# Interface mutations in a minibinder against a SoxS family regulatory protein

The starting design is a 74-residue minibinder of three helices, modelled with its second and third helices lying against a SoxS family regulatory protein from Yersiniaceae.

Target sequence: MTNKEEFQLSIVINVLAWLDENITQGLTIHSIAEYSGYSHWHLQRIFKKYTGVTLGSYISKRQLYFAALDLLGQEKDIVLVAMKYGYESQQTFTRAFKSRLRVNPGRVKRFTPTQAEDFTQQTLKKMFALNAPVKRFNNIPDIGLAA

Starting design: SQEMSEEEFFDYMHKKIDVFREAIEQGDENAFEILLDIIRDFSKYVKSKNKYESKAVKEVLPLLLKAFRELFSQ

Modelled complex:
């Protein structure tokens, strides 16, 4: 690898590490680009070059993953969960959540312990594992994720 | 807290990457979280050493790239 490629890859790796630590900070492509020191266009290009997935798709999946964990836990207010993970409204959040996770967020917060465990094992843990050998998580509708 | 040497970091990362690859081979549903933990450890090492150009970083980066693509691609 060239020095330029090594630097680009290390930026992408640092963005990945930073994203989980900051998943509740109103993440946008622009805020992540500021952290990286790259323009939002350039960051999106190198992120896909080195990870094979779009930055927007990745952010959306991580946000919905953590939102689901909150709803399974103690976060009973769907509006607050939606805002916590950067959604402009409950309606937008509910649509994205249902599209990705195949269940309404209101249903998830009413799961019994057995249903919660089944959902975690069969859906949440497989969100990213199903992506490894098969290209199922590509083409999340909105790359921008912008508010 | 004590910082790892470059050799210790390289060996540590190789061991964790081997664990990740075993998880992929066995279809372990936790493979993605294992990889993210590896990425987090790498990022902490690079930041603590302020050494993006170290030999250990150069040798680990291609392994992380390959691991990430194994998870998200073919």
């Amino acid at each position: 690898m060239t020095n330029k490629e090594e630097f680009q890859l290390s930026i992408v790796i640092n963005v990945l590490a930073w994203l989980d630590e900051n998943i509740t900070q109103g993440l946008t492509i622009h805020s992540i680009a500021e952290y990286s020191g790259y323009s939002h266009w350039h960051l999106q290009r190198i992120f896909k070059k080195y990870t094979g997935v779009t930055l927007g798709s990745y952010i959306s999946k991580r946000q919905l993953y953590f939102a689901a964990l909150d709803l399974l836990g103690q976060e009973k207010d769907i509006v607050l969960v939606a805002m916590k993970y950067g959604y402009e409204s409950q309606q937008t959040f509910t649509r994205a959540f249902k599209s990705r996770l195949r269940v309404n967020p209101g249903r998830v917060k009413r799961f019994t312990p057995t249903q919660a465990e089944d959902f975690t094992q069969q859906t949440l843990k497989k969100m990213f594992a199903l992506n490894a050998p098969v290209k199922r998580f590509n083409n999340i509708p909105d790359i921008g994720l912008a508010a | 807290s004590q910082e790892m040497s470059e050799e210790e970091f390289f060996d540590y990362m190789h061991k964790k990457i081997d664990v990740f690859r075993e998880a992929i081979e066995q279809g372990d549903e936790n493979a993605f979280e294992i990889l993210l933990d590896i990425i987090r450890d790498f990022s902490k090492y690079v930041k603590s050493k302020n050494k993006y150009e170290s030999k250990a970083v150069k040798e680990v980066l291609p392994l992380l790239l390959k691991a990430f693509r194994e998870l998200f691609s073919q």

On helix 2, Phe32 rests against target Tyr58, Arg62 and Phe128, while Ile39 and Phe42 cover the target helix around Ile13. Glu29 and Glu33 form salt bridges with target Lys126 and Arg62, respectively. On helix 3, Leu61, Leu64, Leu65 and Phe68 follow a hydrophobic strip formed by target Leu9, Ile13 and Leu16.

All structures and binding effects described here are computed rather than measured. Each mutant is compared with the parent sequence, meaning the best design up to that point, and a mutation is carried forward only where stated.

## The target-facing sides of helices 2 and 3

For the mutant with glutamate in place of Leu36, binding probably deteriorates sharply. This helix 2 leucine grazes target Asp20, Tyr58 and Arg62, whereas the mutant cannot be placed reliably on the target. A carboxylate here may be repelled by target Asp20.

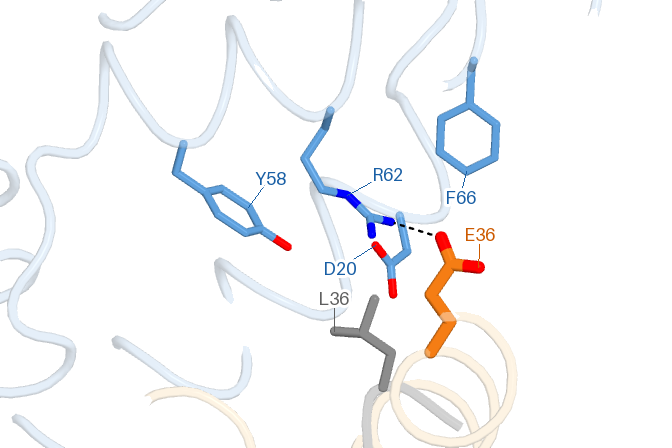
Glutamate (orange) in place of Leu36 (gray), with target Asp20, Tyr58, Arg62 and Phe66 in blue. These views use one predicted model apiece and draw its polar contacts as dashes; the text follows the consensus of the predictions, so the two can differ.

Due to serine in place of Leu36, the predicted interaction is undermined. Serine hydrogen-bonds to target Asp20, but the binder moves and, despite gains elsewhere, loses the packing of Glu29 against target Lys126 and of Phe32 against target Tyr58. The hydrogen bond apparently does not repay the lost nonpolar bulk.

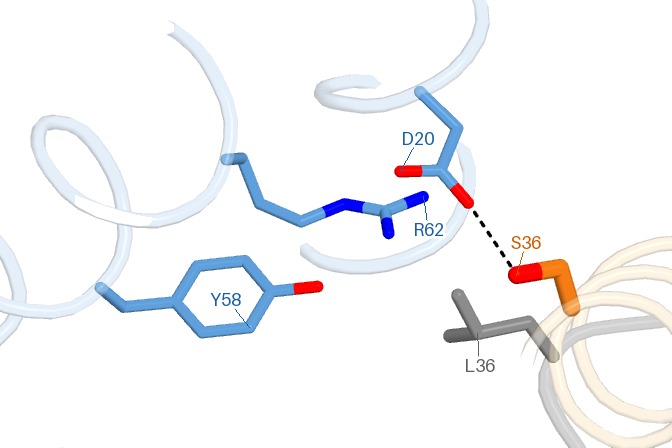
Serine in place of Leu36, with target Asp20, Tyr58 and Arg62.

Phenylalanine in place of Leu61, on helix 3, shifts predicted binding unfavorably. Leucine lies against target Leu9, while the ring meets target Ser10 and Ile13 in an altered pose, suggesting that it fits the leucine's space poorly.

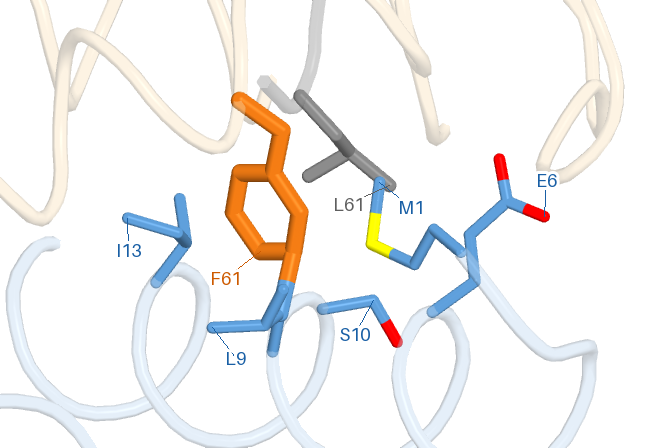
Phenylalanine in place of Leu61, with target Leu9, Ser10 and Ile13.

For the mutant with tyrosine in place of Phe68, binding probably weakens greatly. The original helix 3 ring sits against target Leu16 and Thr51, and the mutant yields no trustworthy complex. Tyrosine adds only a hydroxyl, which may be costly to bury there.

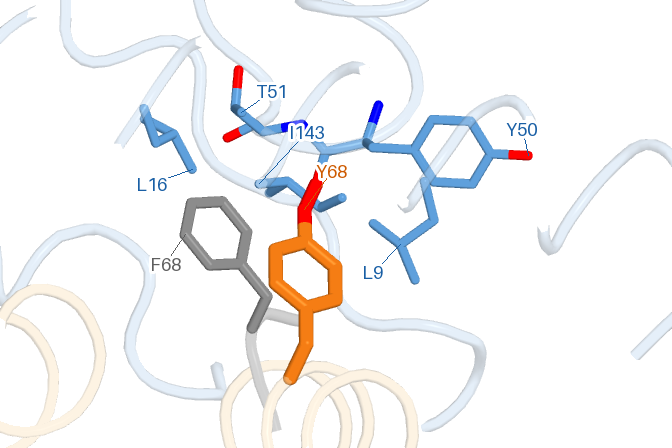
Tyrosine in place of Phe68, with target Leu16, Tyr50 and Thr51.

Due to arginine in place of Ser43, the modelled interaction is severely undermined. The helix 2 serine only brushes target Asn14 and Ala17, yet with arginine the binder's placement becomes uncertain. The gap here may be too narrow for a long, charged side chain.

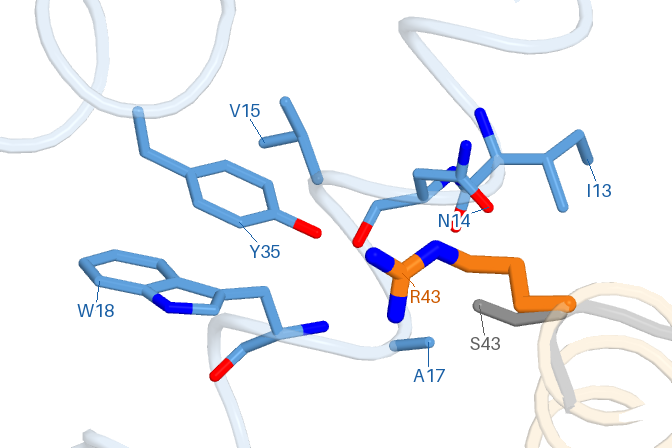
Arginine in place of Ser43, overlaid on the parent pose, with target Asn14, Ala17 and Trp18.

Asparagine in place of Ser73 leaves predicted binding about where it was. Serine, at the end of helix 3, makes marginal contact with target Asn131, and asparagine has no consistent partner, so this contact seems dispensable.

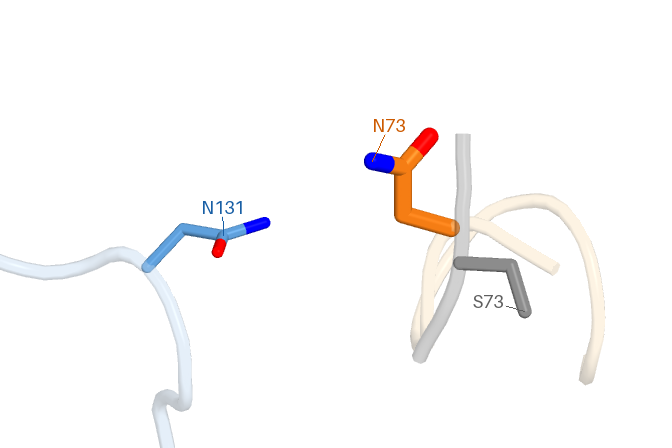
Asparagine in place of Ser73, with target Asn131 and the parent binder overlaid on the new pose.

For the mutant with isoleucine in place of Leu36, binding probably persists essentially unchanged. Isoleucine keeps the same light contacts with target Asp20, Tyr58 and Arg62. Set beside glutamate and serine, it suggests that the position prefers an aliphatic side chain despite its polar neighbors.

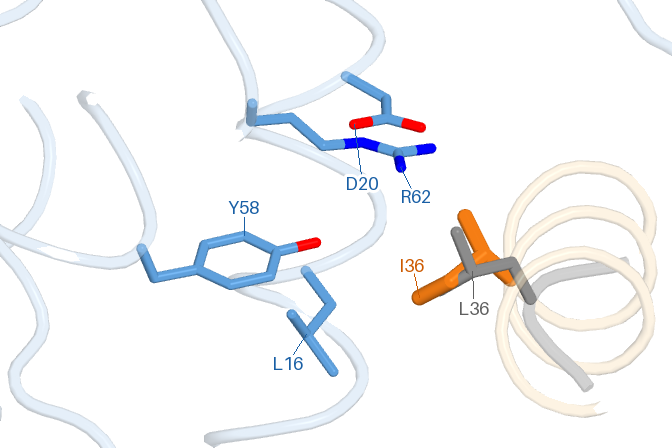
Isoleucine in place of Leu36, with target Leu16, Asp20, Tyr58 and Arg62.

With valine in place of Arg69, the computed interaction is undermined. Arginine reaches from helix 3 to hydrogen-bond with the backbone of target Lys49, which the short, nonpolar valine cannot do. The binder shifts, and new packing of Arg40 against target Ala17 appears insufficient to compensate.

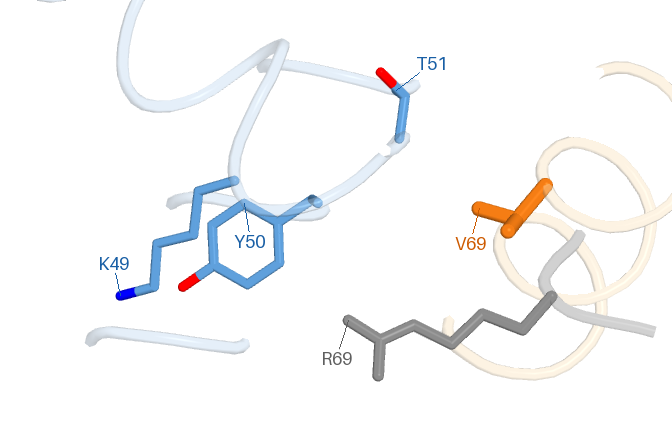
Valine in place of Arg69, with target Lys49, Tyr50 and Thr51.

Lysine in place of Phe32 strongly shifts predicted binding for the worse. The helix 2 ring spans target Tyr58, Arg62 and Phe128, and no dependable pose emerges with lysine. The mutation removes aromatic surface and may also bring a positive charge near target Arg62.

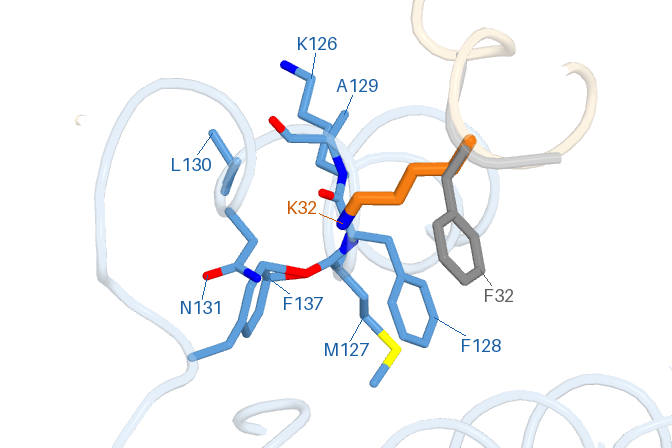
Lysine in place of Phe32, overlaid on the parent pose, with target Lys126, Phe128 and Leu130.

For the mutant with arginine in place of Phe68, binding probably deteriorates severely. As with tyrosine, the complex cannot be modelled with confidence, reinforcing the inference that the site at target Leu16 and Thr51 tolerates polar groups poorly.

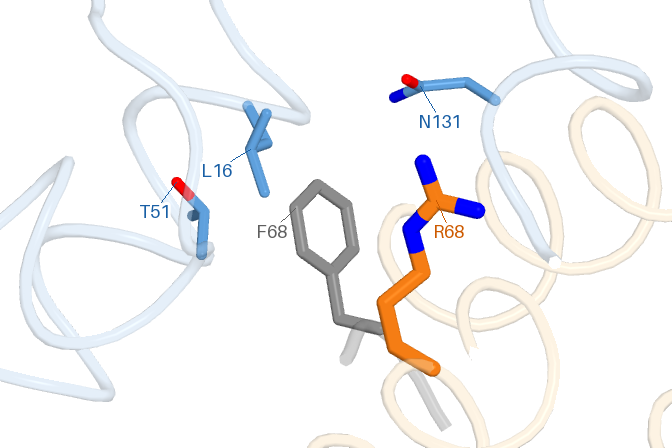
Arginine in place of Phe68, overlaid on the parent pose, with target Leu16, Thr51 and Asn131.

## Helix 1 and the helix ends

With leucine in place of Ile24, the predicted interaction is largely undisturbed. The pose shifts, but neither helix 1 side chain holds a lasting target contact in this comparison, which may explain the tolerance.

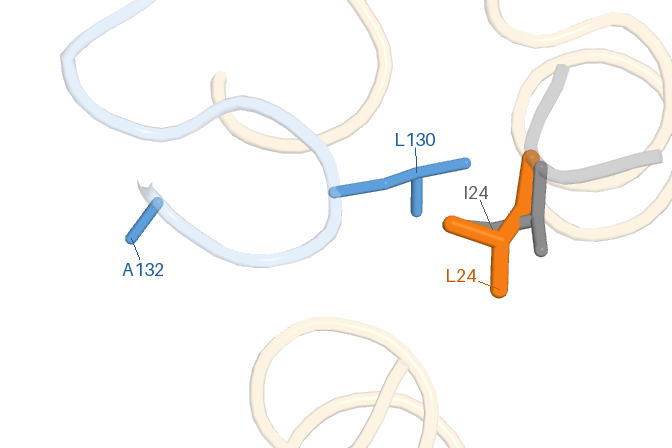
Leucine in place of Ile24, with target Leu130 and Ala132.

Isoleucine in place of Phe72 shifts predicted binding favorably and is carried forward into the parent sequence. Near the end of helix 3, phenylalanine only skims target Thr51 and Asn131, whereas isoleucine nestles against target Val53, Tyr58, Lys61 and Phe128. The smaller, branched side chain seems to let the binder settle onto this patch. In the adjusted pose, Arg40 meets target Ala17 and binder Lys58 forms a salt bridge with target Glu6, although Glu33 approaches the like-charged target Asp20.

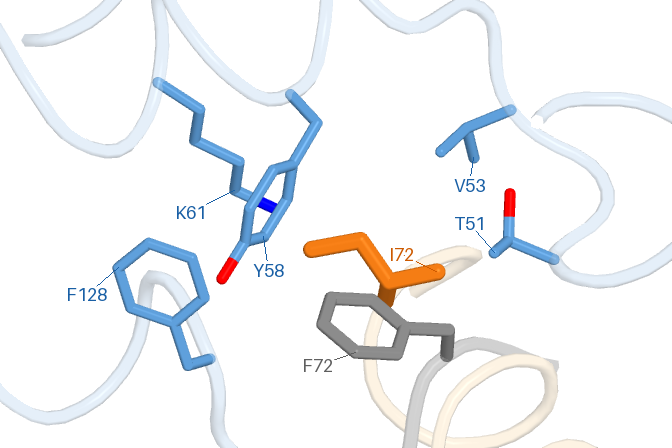
Isoleucine in place of Phe72, with target Val53, Tyr58, Lys61 and Phe128 and the previous binder overlaid on the new pose.

For the mutant with glutamine in place of Lys47, binding probably stays much the same. Both helix 2 side chains lean on target Asn14, and glutamine adds hydrogen bonds to target Asn14 and Tyr35. These may merely replace bonds to water, and the parent sequence keeps lysine.

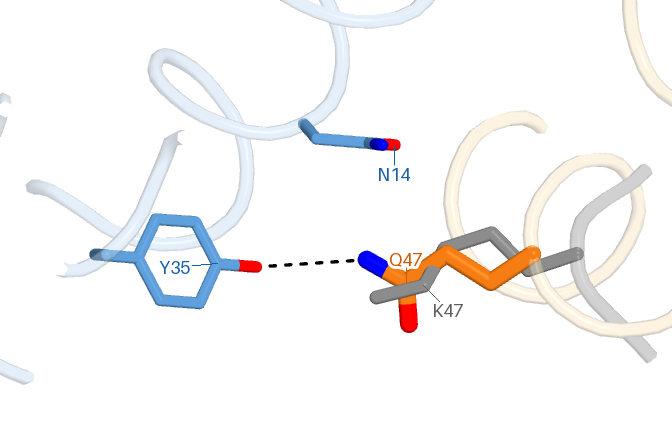
Glutamine in place of Lys47, with target Asn14 and Tyr35.

Due to isoleucine in place of Phe10, the modelled interaction is weakened. The helix 1 ring makes faint contact with target Leu145, and isoleucine has no regular partner. The effect is probably indirect: the binder moves, parting Val60 from target Ile143, Leu63 from target Pro141 and Lys58 from target Glu6.

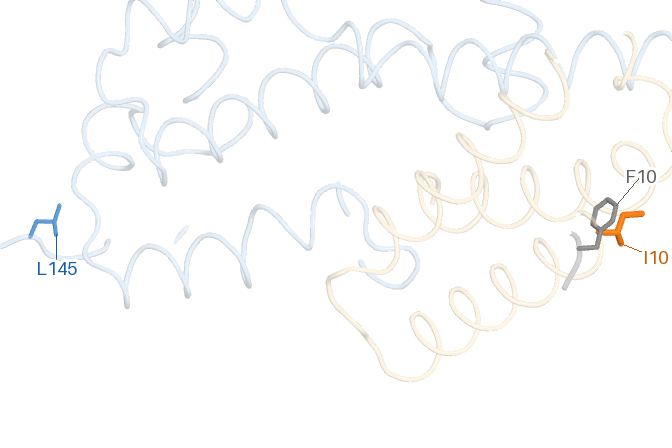
Isoleucine in place of Phe10, with target Leu145.

## Helix 3 along the target's N-terminal helix

Methionine in place of Phe68 shifts computed binding unfavorably. Phenylalanine now contacts target Leu16, Thr51 and Tyr58, of which methionine retains only Leu16. Among other changes, Leu65 loses target Ile13 and Leu63 loses target Pro141. Hydrophobicity alone thus seems insufficient, and the ring's shape probably matters too.

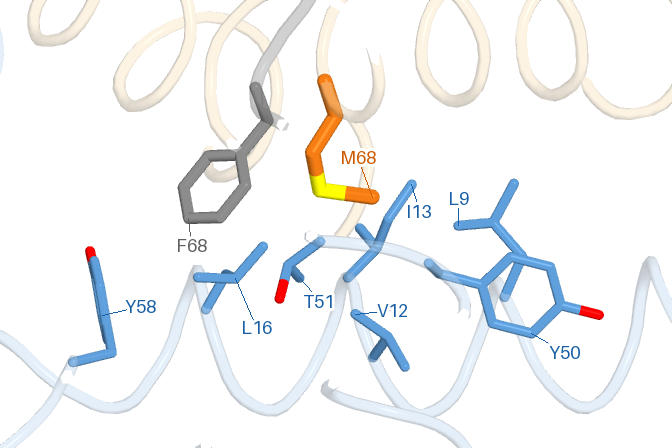
Methionine in place of Phe68, with target Ile13, Leu16, Thr51 and Tyr58.

For the mutant with lysine in place of Leu61, binding probably improves greatly, and the mutation joins Ile72 in the parent sequence. Leucine lies against target Leu9, Ser10 and Ile13. Lysine still packs against target Leu9 and Ile13 while adding a salt bridge to target Glu6 and a hydrogen bond to target Ser10. Its hydrocarbon stem and charged tip appear well suited to a hydrophobic strip with an acidic edge. Nearby, Phe42 takes over from Ile39 against target Ile13.

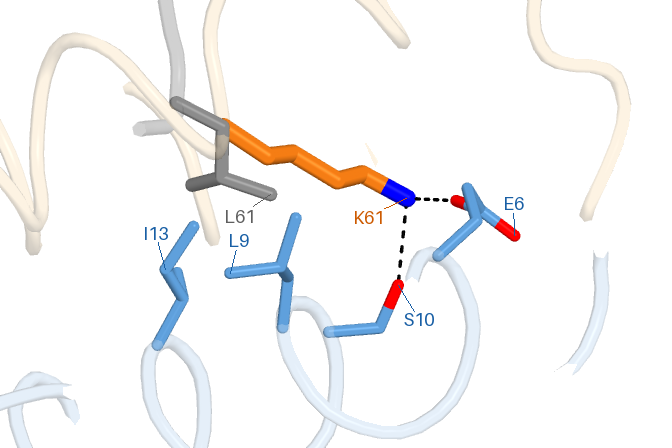
Lysine in place of Leu61, with target Glu6, Leu9, Ser10 and Ile13.

Due to glutamate in place of the binder's new Lys61, the predicted interaction is undermined. Glutamate keeps the hydrogen bond to target Ser10 and the packing against target Ile13, but loses target Leu9 and the salt bridge. Reversing the charge near target Glu6 plausibly outweighs gains elsewhere, including a salt bridge from Lys44 to target Glu21.

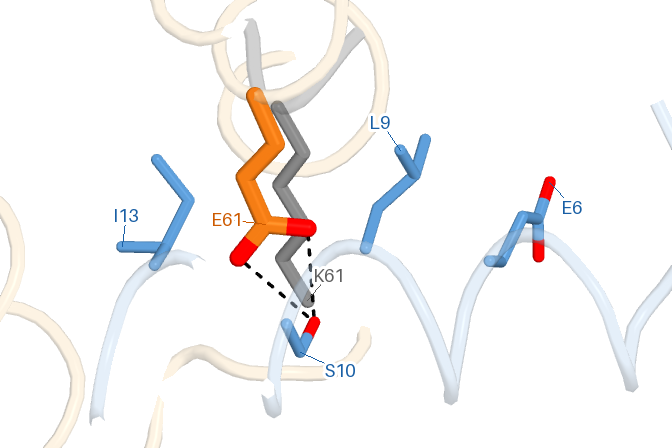
Glutamate in place of binder Lys61, with target Glu6, Leu9, Ser10 and Ile13.

## The whole interface

The best design carries lysine in place of Leu61 and isoleucine in place of Phe72. Its interface is modelled with confidence, and it is predicted to bind far better than the starting design.

Final design: SQEMSEEEFFDYMHKKIDVFREAIEQGDENAFEILLDIIRDFSKYVKSKNKYESKAVKEVKPLLLKAFRELISQ

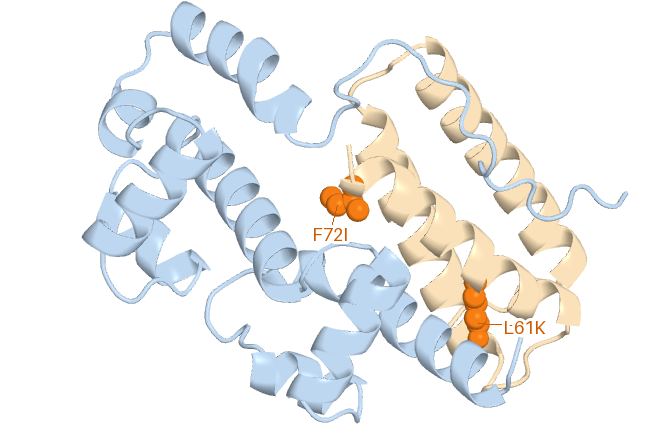
The final complex, with the target pale blue, the binder pale orange, and binder Lys61 and Ile72 as orange spheres.

The predictions favor a hydrophobic face with polar groups at its edges. Phenylalanines at binder positions 32 and 68 and a branched aliphatic residue at 72 together cover target Leu16, Thr51, Val53, Tyr58 and Phe128. Position 61 does best with lysine, which lies across target Leu9 and Ile13 and pairs with target Glu6. The models also favor leucine or isoleucine at 36, the small serine at 43, arginine at 69 to reach the target backbone, and phenylalanine at 10, while 24, 47 and 73 tolerate the substitutions tried.

They disfavor lysine at 32, polar residues at 36, arginine at 43, phenylalanine or glutamate at 61, and polar or flexible replacements for the ring at 68. A lightly contacting position is not necessarily free to change, and an added hydrogen bond alone does not ensure better predicted binding.